A phenylalanine on a helix of the target offers its ring to several side chains of the starting nanobody. It belongs to a putative transcriptional regulator from Cyanobacteriota, shown here as what may be a single domain.

Target: METKRDQPLTLAQLRERANFTQAQLAVTMGVSVSTVSDWENGKKEPRLKHFRLLMEFLGCTFEELCEAFDQVKRR

Starting nanobody: QVQLQESGGGSVQPGGSLTLSCAASGYTVDGKPSGWFRQAPGKENEGVAAILGSDDSTTYADSVKGRFTISRDNAKDTVYLRMNSLKPEDTAIYYCASVVYDPSRGHNYAYWGQGTQVTVSS

Predicted complex (target, then binder):
């Protein structure tokens, strides 16, 4: 049986479904808006401490975050 | 249905104090991340303070650290923002938000209140 191949959500999609703007997420994360944008575009990776905050505020799992960052790594 | 209602806003002199309340209905605040945000005239919405659902740890914007305290009362389903040493720059509409699983959407969603005005002027 072929496994489900739905694309994981990007960080931007996880943020948008949780009803946050980049600016709202940035302040709660203690980072700049450009840092959130860089995370979403794959130009930076958040540190482990930020994963806990992202999981809490976006309501997602560690696996969902890892998949989201894998999709946008360096381009 | 999930609803949040802010209260406690008003006018104070610089250096004064106010405590904002965010009364929740349709969910329990225990275990839910919550936060306070503000919008000043002509400025973008910014985050002020947040409290995590998992362990009640808190974060604050640099501009309010040491002056503001977020807290949660699970028995009353209410989130608070205690604001001390208020400055004219703190003048804004303050909104609370909580992240709650929404069965109709099938995922978590940040619900927002209507806002309460805080004015700090001499």
């Amino acid at each position: 049986m072929e496994t489900k191949r739905d694309q994981p959500l990007t960080l931007a999609q996880l943020r948008e479904r949780a009803n946050f703007t980049q600016a709202q997420l940035a302040v709660t994360m203690g980072v700049s808006v450009s840092t959130v944008s860089d995370w979403e575009n794959g130009k930076k990776e958040p540190r482990l401490k930020h994963f806990r905050l992202l999981m809490e505020f976006l309501g997602c799992t560690f696996e969902e975050l890892c998949e989201a960052f894998d999709q946008v790594k360096r381009r | 249905q999930v609803q949040l209602q802010e209260s406690g806003g008003g006018s104070v002199q610089p250096g004064g104090s106010l405590t904002l309340s965010c009364a929740a209905s349709g969910y329990t605040v225990d275990g839910k991340p919550s936060g306070w945000f503000r919008q000043a005239p002509g400025k973008e919405n910014e985050g002020v303070a947040a409290i995590l659902g998992s362990d009640d740890s808190t974060t604050y914007a640099d501009s309010v650290k040491g002056r503001f305290t977020i807290s949660r009362d699970n028995a009353k389903d209410t989130v608070y923002l205690r604001m001390n040493s208020l400055k004219p720059e703190d003048t804004a509409i303050y909104y609370c938000a909580s992240v709650v699983y929404d069965p109709s959407r099938g995922h978590n969603y940040a619900y927002w209140g209507q806002g309460t005005q805080v004015t700090v002027s001499s």

All the complexes here are computer models, and every binding outcome is a prediction drawn from them. Residues are numbered sequentially along each chain, without an antibody numbering scheme.

That phenylalanine is the target's F57, flanked by the binder's P33, A50, L52 and V99. Nearby, CDR2 meets the target's R52 and E56, CDR3 runs along its R17 to F20, and the framework rests against its Q24 and T28. Edits always refer to the binder. Each mutant is built on and compared with the reference, the best design so far, which is initially the starting nanobody.

The first mutant combines T59->S in CDR2 with Y109->V in CDR3. T59 only grazes the target's T28, while Y109 lies against the target's N19 and hydrogen-bonds to it. The pair is predicted to be harmful. No reliable pose emerges. Valine's short, nonpolar side chain may suit N19 poorly, but the two effects cannot be separated.

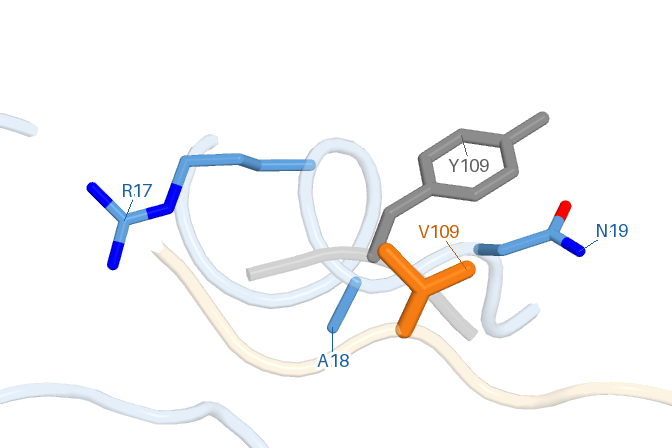
Y109->V near the target's R17, A18 and N19, with the old side chain gray, the new one orange and target residues blue. In every panel, a dashed line is a polar contact in that particular model; only those that persist from model to model count as bonds in the text.

Next come S54->L and A110->F. In CDR2, S54 hydrogen-bonds to the target's E56 through both backbone and side chain. In CDR3, A110 makes backbone hydrogen bonds to the target's A18 and N19 and nestles against N19 and F20. Together the edits are predicted to be harmful, and the placement is uncertain. Leucine lacks serine's hydroxyl, and phenylalanine may crowd a close backbone pairing; either could be responsible.

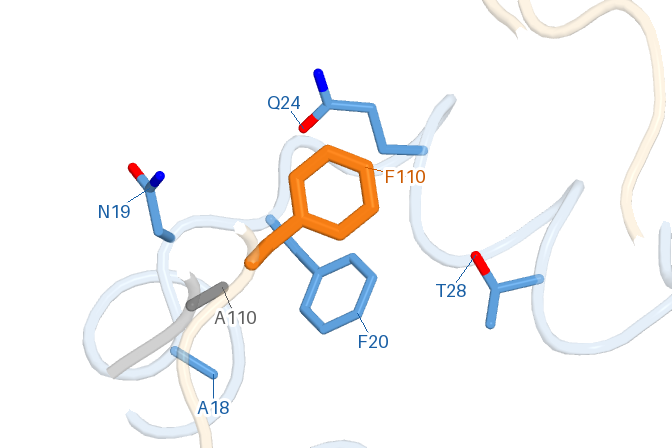
A110->F with the target's A18, N19, F20, Q24 and T28.

L52->F alters a CDR2 leucine that sits against the target's L53, E56 and F57. This edit is predicted to be harmful. The model cannot settle on a pose, perhaps because a rigid ring fits this helix surface less easily than an aliphatic chain.

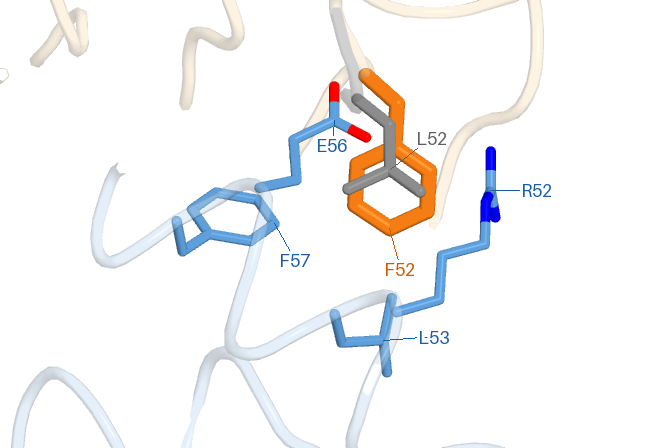
L52->F beside the target's R52, L53, E56 and F57.

D55->Q replaces the CDR2 aspartate that forms a salt bridge with the target's R52. The change is predicted to be harmful and leaves no trustworthy pose. Glutamine can hydrogen-bond but is neutral, which suggests that the negative charge matters opposite this arginine.

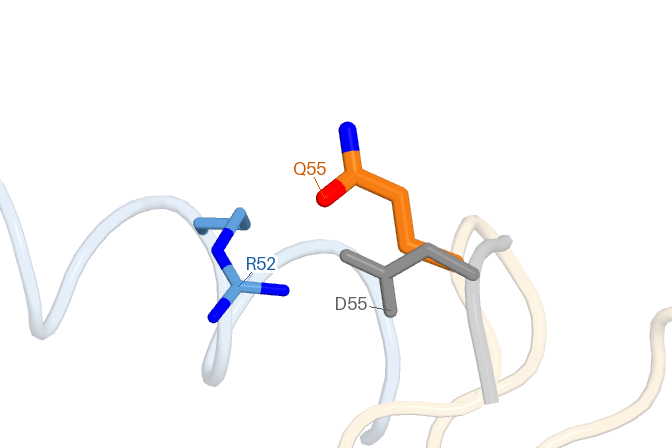
D55->Q and the target's R52, with the mutant laid onto the reference pose.

Another mutant pairs S57->I with A110->P. The binder's S57, in CDR2, has no lasting target contact, whereas A110 pairs its backbone with the target's A18. The combination is predicted to be harmful. Its pose is unresolved, but proline has no backbone NH to donate and could disrupt that pairing. The isoleucine may also contribute.

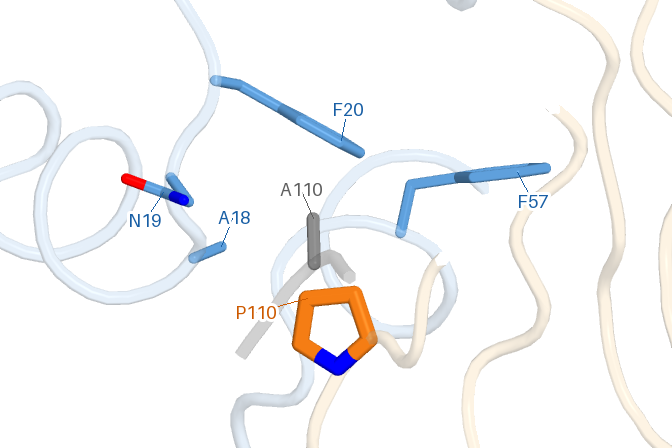
A110->P among the target's A18, N19, F20 and F57.

G53->R and D55->S both fall in CDR2, where the G53 backbone hydrogen-bonds to the target's E56 and D55 pairs with the target's R52. This mutant is predicted to be harmful to binding, with no dependable pose. It removes a negative charge and adds a positive one near an arginine, and giving up glycine may also strain the loop.

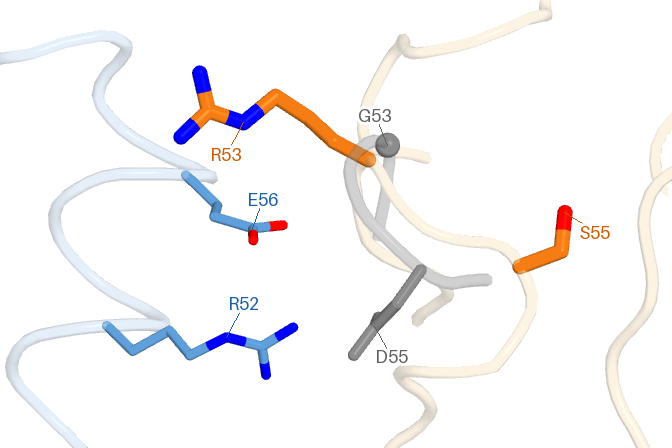
G53->R and D55->S with the target's R52 and E56.

S34->Q lengthens a CDR1 residue that just brushes the target's F57. The edit is predicted to be harmless, though it brings no gain and the reference stays. The position may tolerate a larger neutral residue, but the pose is too uncertain to show how.

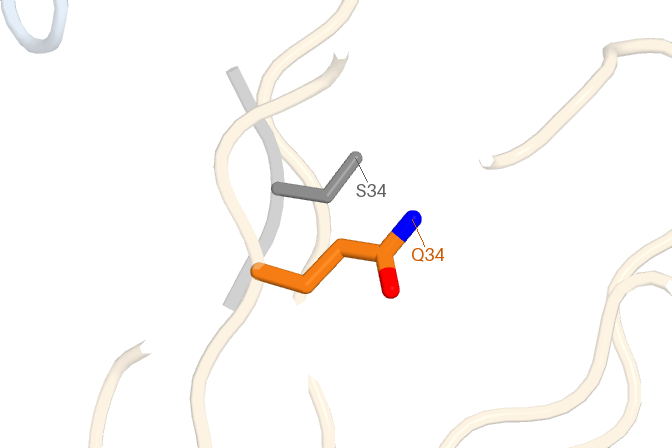
S34->Q, with no target residue close enough to be drawn.

S34->E comes together with L52->Y, changing both that marginal contact with the target's F57 and the leucine against its L53, E56 and F57. The two are predicted to be harmful, and no convincing pose is found. Tyrosine may fit poorly, as phenylalanine seems to, although a new negative charge in the neighborhood of the target's E56 could also be at fault.

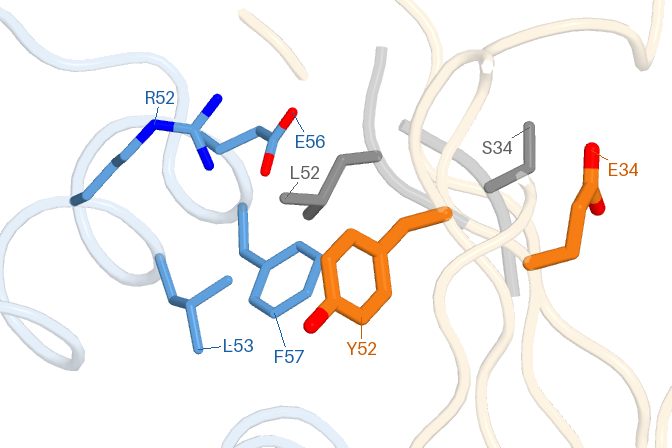
L52->Y and S34->E with the target's R52, L53, E56 and F57.

H107->D changes a CDR3 histidine resting on the target's R17. It is predicted to be harmful. With the pose in doubt, the cause is unclear, but the histidine ring may offer a contact surface that a short carboxylate cannot replace. An opposite charge near an arginine does not guarantee a gain.

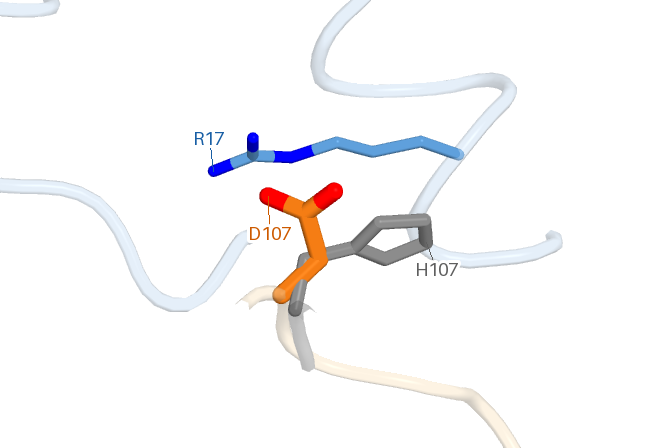
H107->D and the target's R17, with the mutant laid onto the reference pose.

A50->K extends a small CDR2 residue that touches the target's F57. The edit is predicted to be helpful, and this mutant becomes the reference. K50 keeps the F57 contact and hydrogen-bonds to the backbone of the target's T28. Lysine probably suits the spot because its hydrocarbon stem can lie along the ring while its amine reaches a carbonyl. Elsewhere, the binder's F37 and N45 gain contact with the target's V27, its H107 bonds to the backbone of the target's R17, and its L52 leaves the target's F57.

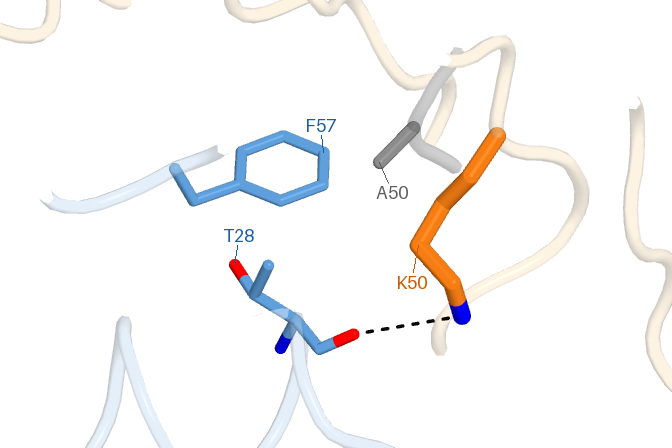
A50->K with the target's T28 and F57.

With K50 in place, L52->V shortens a leucine that now leans on the target's R52 and E56. Shortening it is predicted to be harmful. Valine holds no steady contact with the target, so it probably lacks the reach this position needs.

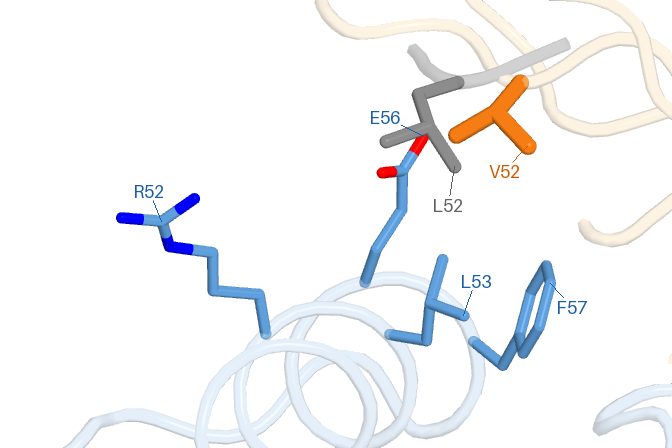
L52->V opposite the target's R52, L53, E56 and F57.

The next mutant carries V29->I and L52->M. V29, in CDR1, makes no persistent target contact, while L52 touches the target's R52 and E56. The pair is predicted to be helpful, and both edits pass into the new reference. M52 keeps those contacts and adds the target's L53; I29 still has no stable partner, and the binder's H107 loses its hydrogen bond to the target's R17. A long, flexible chain may follow the helix better than valine or a ring, though neither edit is tested alone and the credit stays shared.

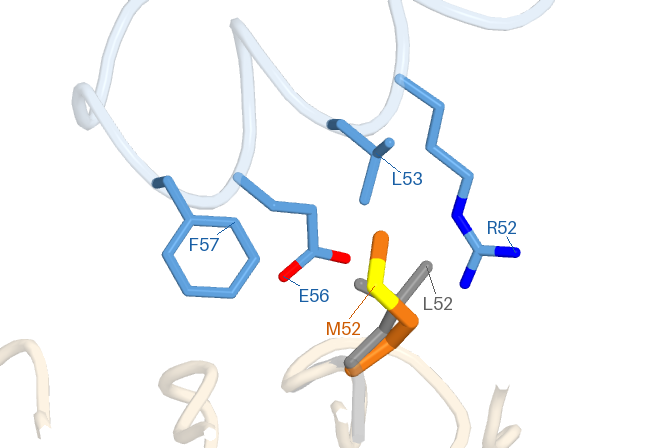
L52->M against the target's R52, L53, E56 and F57.

A110->T enlarges the alanine that touches the target's F20 and bonds through its backbone to the target's A18 and N19. This small addition is predicted to be very harmful. Threonine retains those interactions and even adds a hydrogen bond to the A18 backbone, so the contacts do not explain the loss. Since phenylalanine and proline also appear in poorer mutants, the position may have little room beyond a methyl group.

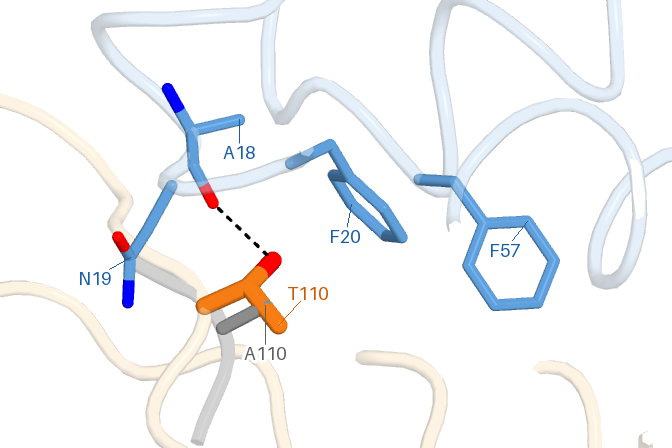
A110->T with the target's A18, N19, F20 and F57.

Y109->N swaps out the tyrosine that touches and hydrogen-bonds to the target's N19. The swap is predicted to be harmless but no improvement, so the reference keeps its tyrosine. N109 stays against N19 without the hydrogen bond, suggesting that neither the ring nor that bond is essential.

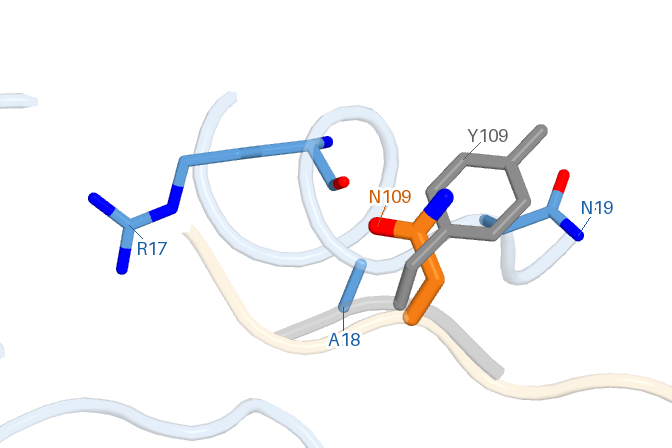
Y109->N beside the target's R17, A18 and N19.

K50->F replaces the lysine that lies against the target's T28 and F57 and bonds to the T28 backbone. The replacement is predicted to be severely harmful, and the model finds no credible pose. Phenylalanine cannot donate that hydrogen bond. As even alanine gives a plausible complex, the ring's bulk is probably a problem too.

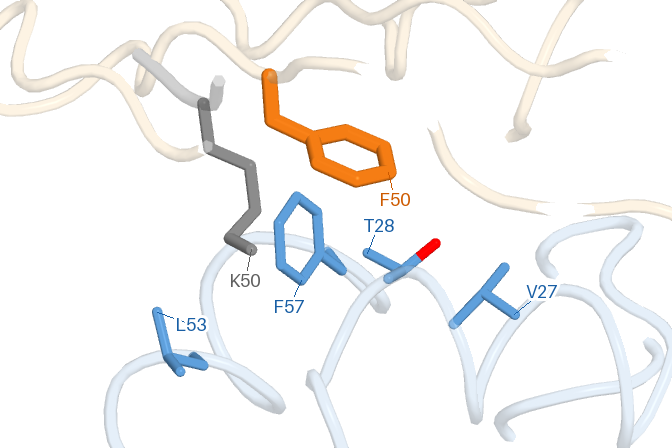
K50->F among the target's V27, T28, L53 and F57.

Y109->R returns to the tyrosine and its contact and hydrogen bond with the target's N19. This edit is predicted to be helpful and is kept. R109 preserves both interactions, touches the target's A18 and hydrogen-bonds to the backbone of the target's R17. Its reach and hydrogen-bond donors likely let it engage more of this loop edge than tyrosine, asparagine or valine can. Meanwhile, the binder's W112 trades the target's F20 for V27, and the binder's N108 loses touch with the target's G59.

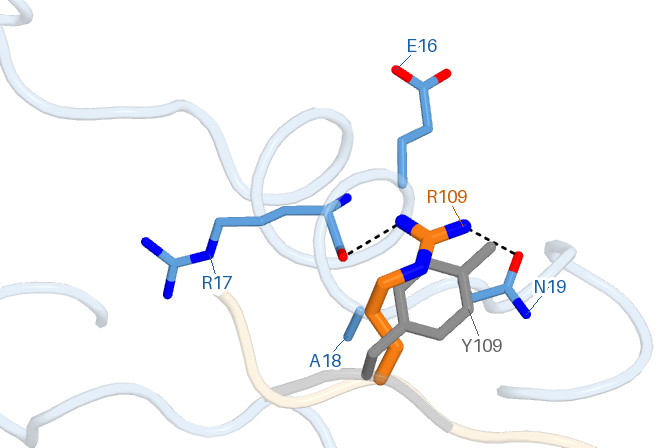
Y109->R with the target's E16, R17, A18 and N19.

The best design overall carries V29->I, A50->K, L52->M and Y109->R. It is predicted to bind far better than the start, with moderate confidence in the modeled interface.

Final nanobody: QVQLQESGGGSVQPGGSLTLSCAASGYTIDGKPSGWFRQAPGKENEGVAKIMGSDDSTTYADSVKGRFTISRDNAKDTVYLRMNSLKPEDTAIYYCASVVYDPSRGHNRAYWGQGTQVTVSS

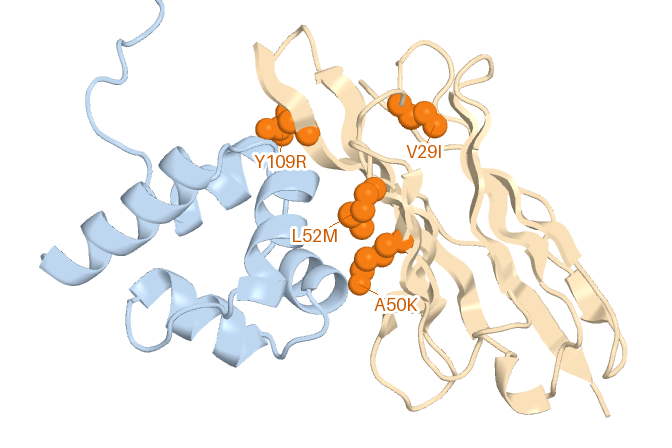
The final complex, with the target pale blue, the binder pale orange and side chains that differ from the start as orange spheres.

Against this target, the predictions favor long, flexible side chains at a few binder positions. Lysine at 50 covers the target's F57 and reaches its T28 backbone. Methionine at 52, tested alongside I29, follows the target's R52, L53 and E56. Arginine at 109 engages the target's R17 to N19.

Around these, they favor keeping the binder's D55 opposite the target's R52, H107 against the target's R17, and a small A110 for the backbone pairing with the target's A18. The binder's G53 and S54 supply hydrogen bonds to the target's E56, though neither is changed alone. Its untested P33 and V99 also cover the target's F57, while its F37, N45 and W112 meet the helix bearing the target's V27. The binder changes to avoid, by these predictions, are aromatic rings at 50 or 52, a shorter chain at 52, a neutral residue at 55, aspartate at 107 and added bulk at 110.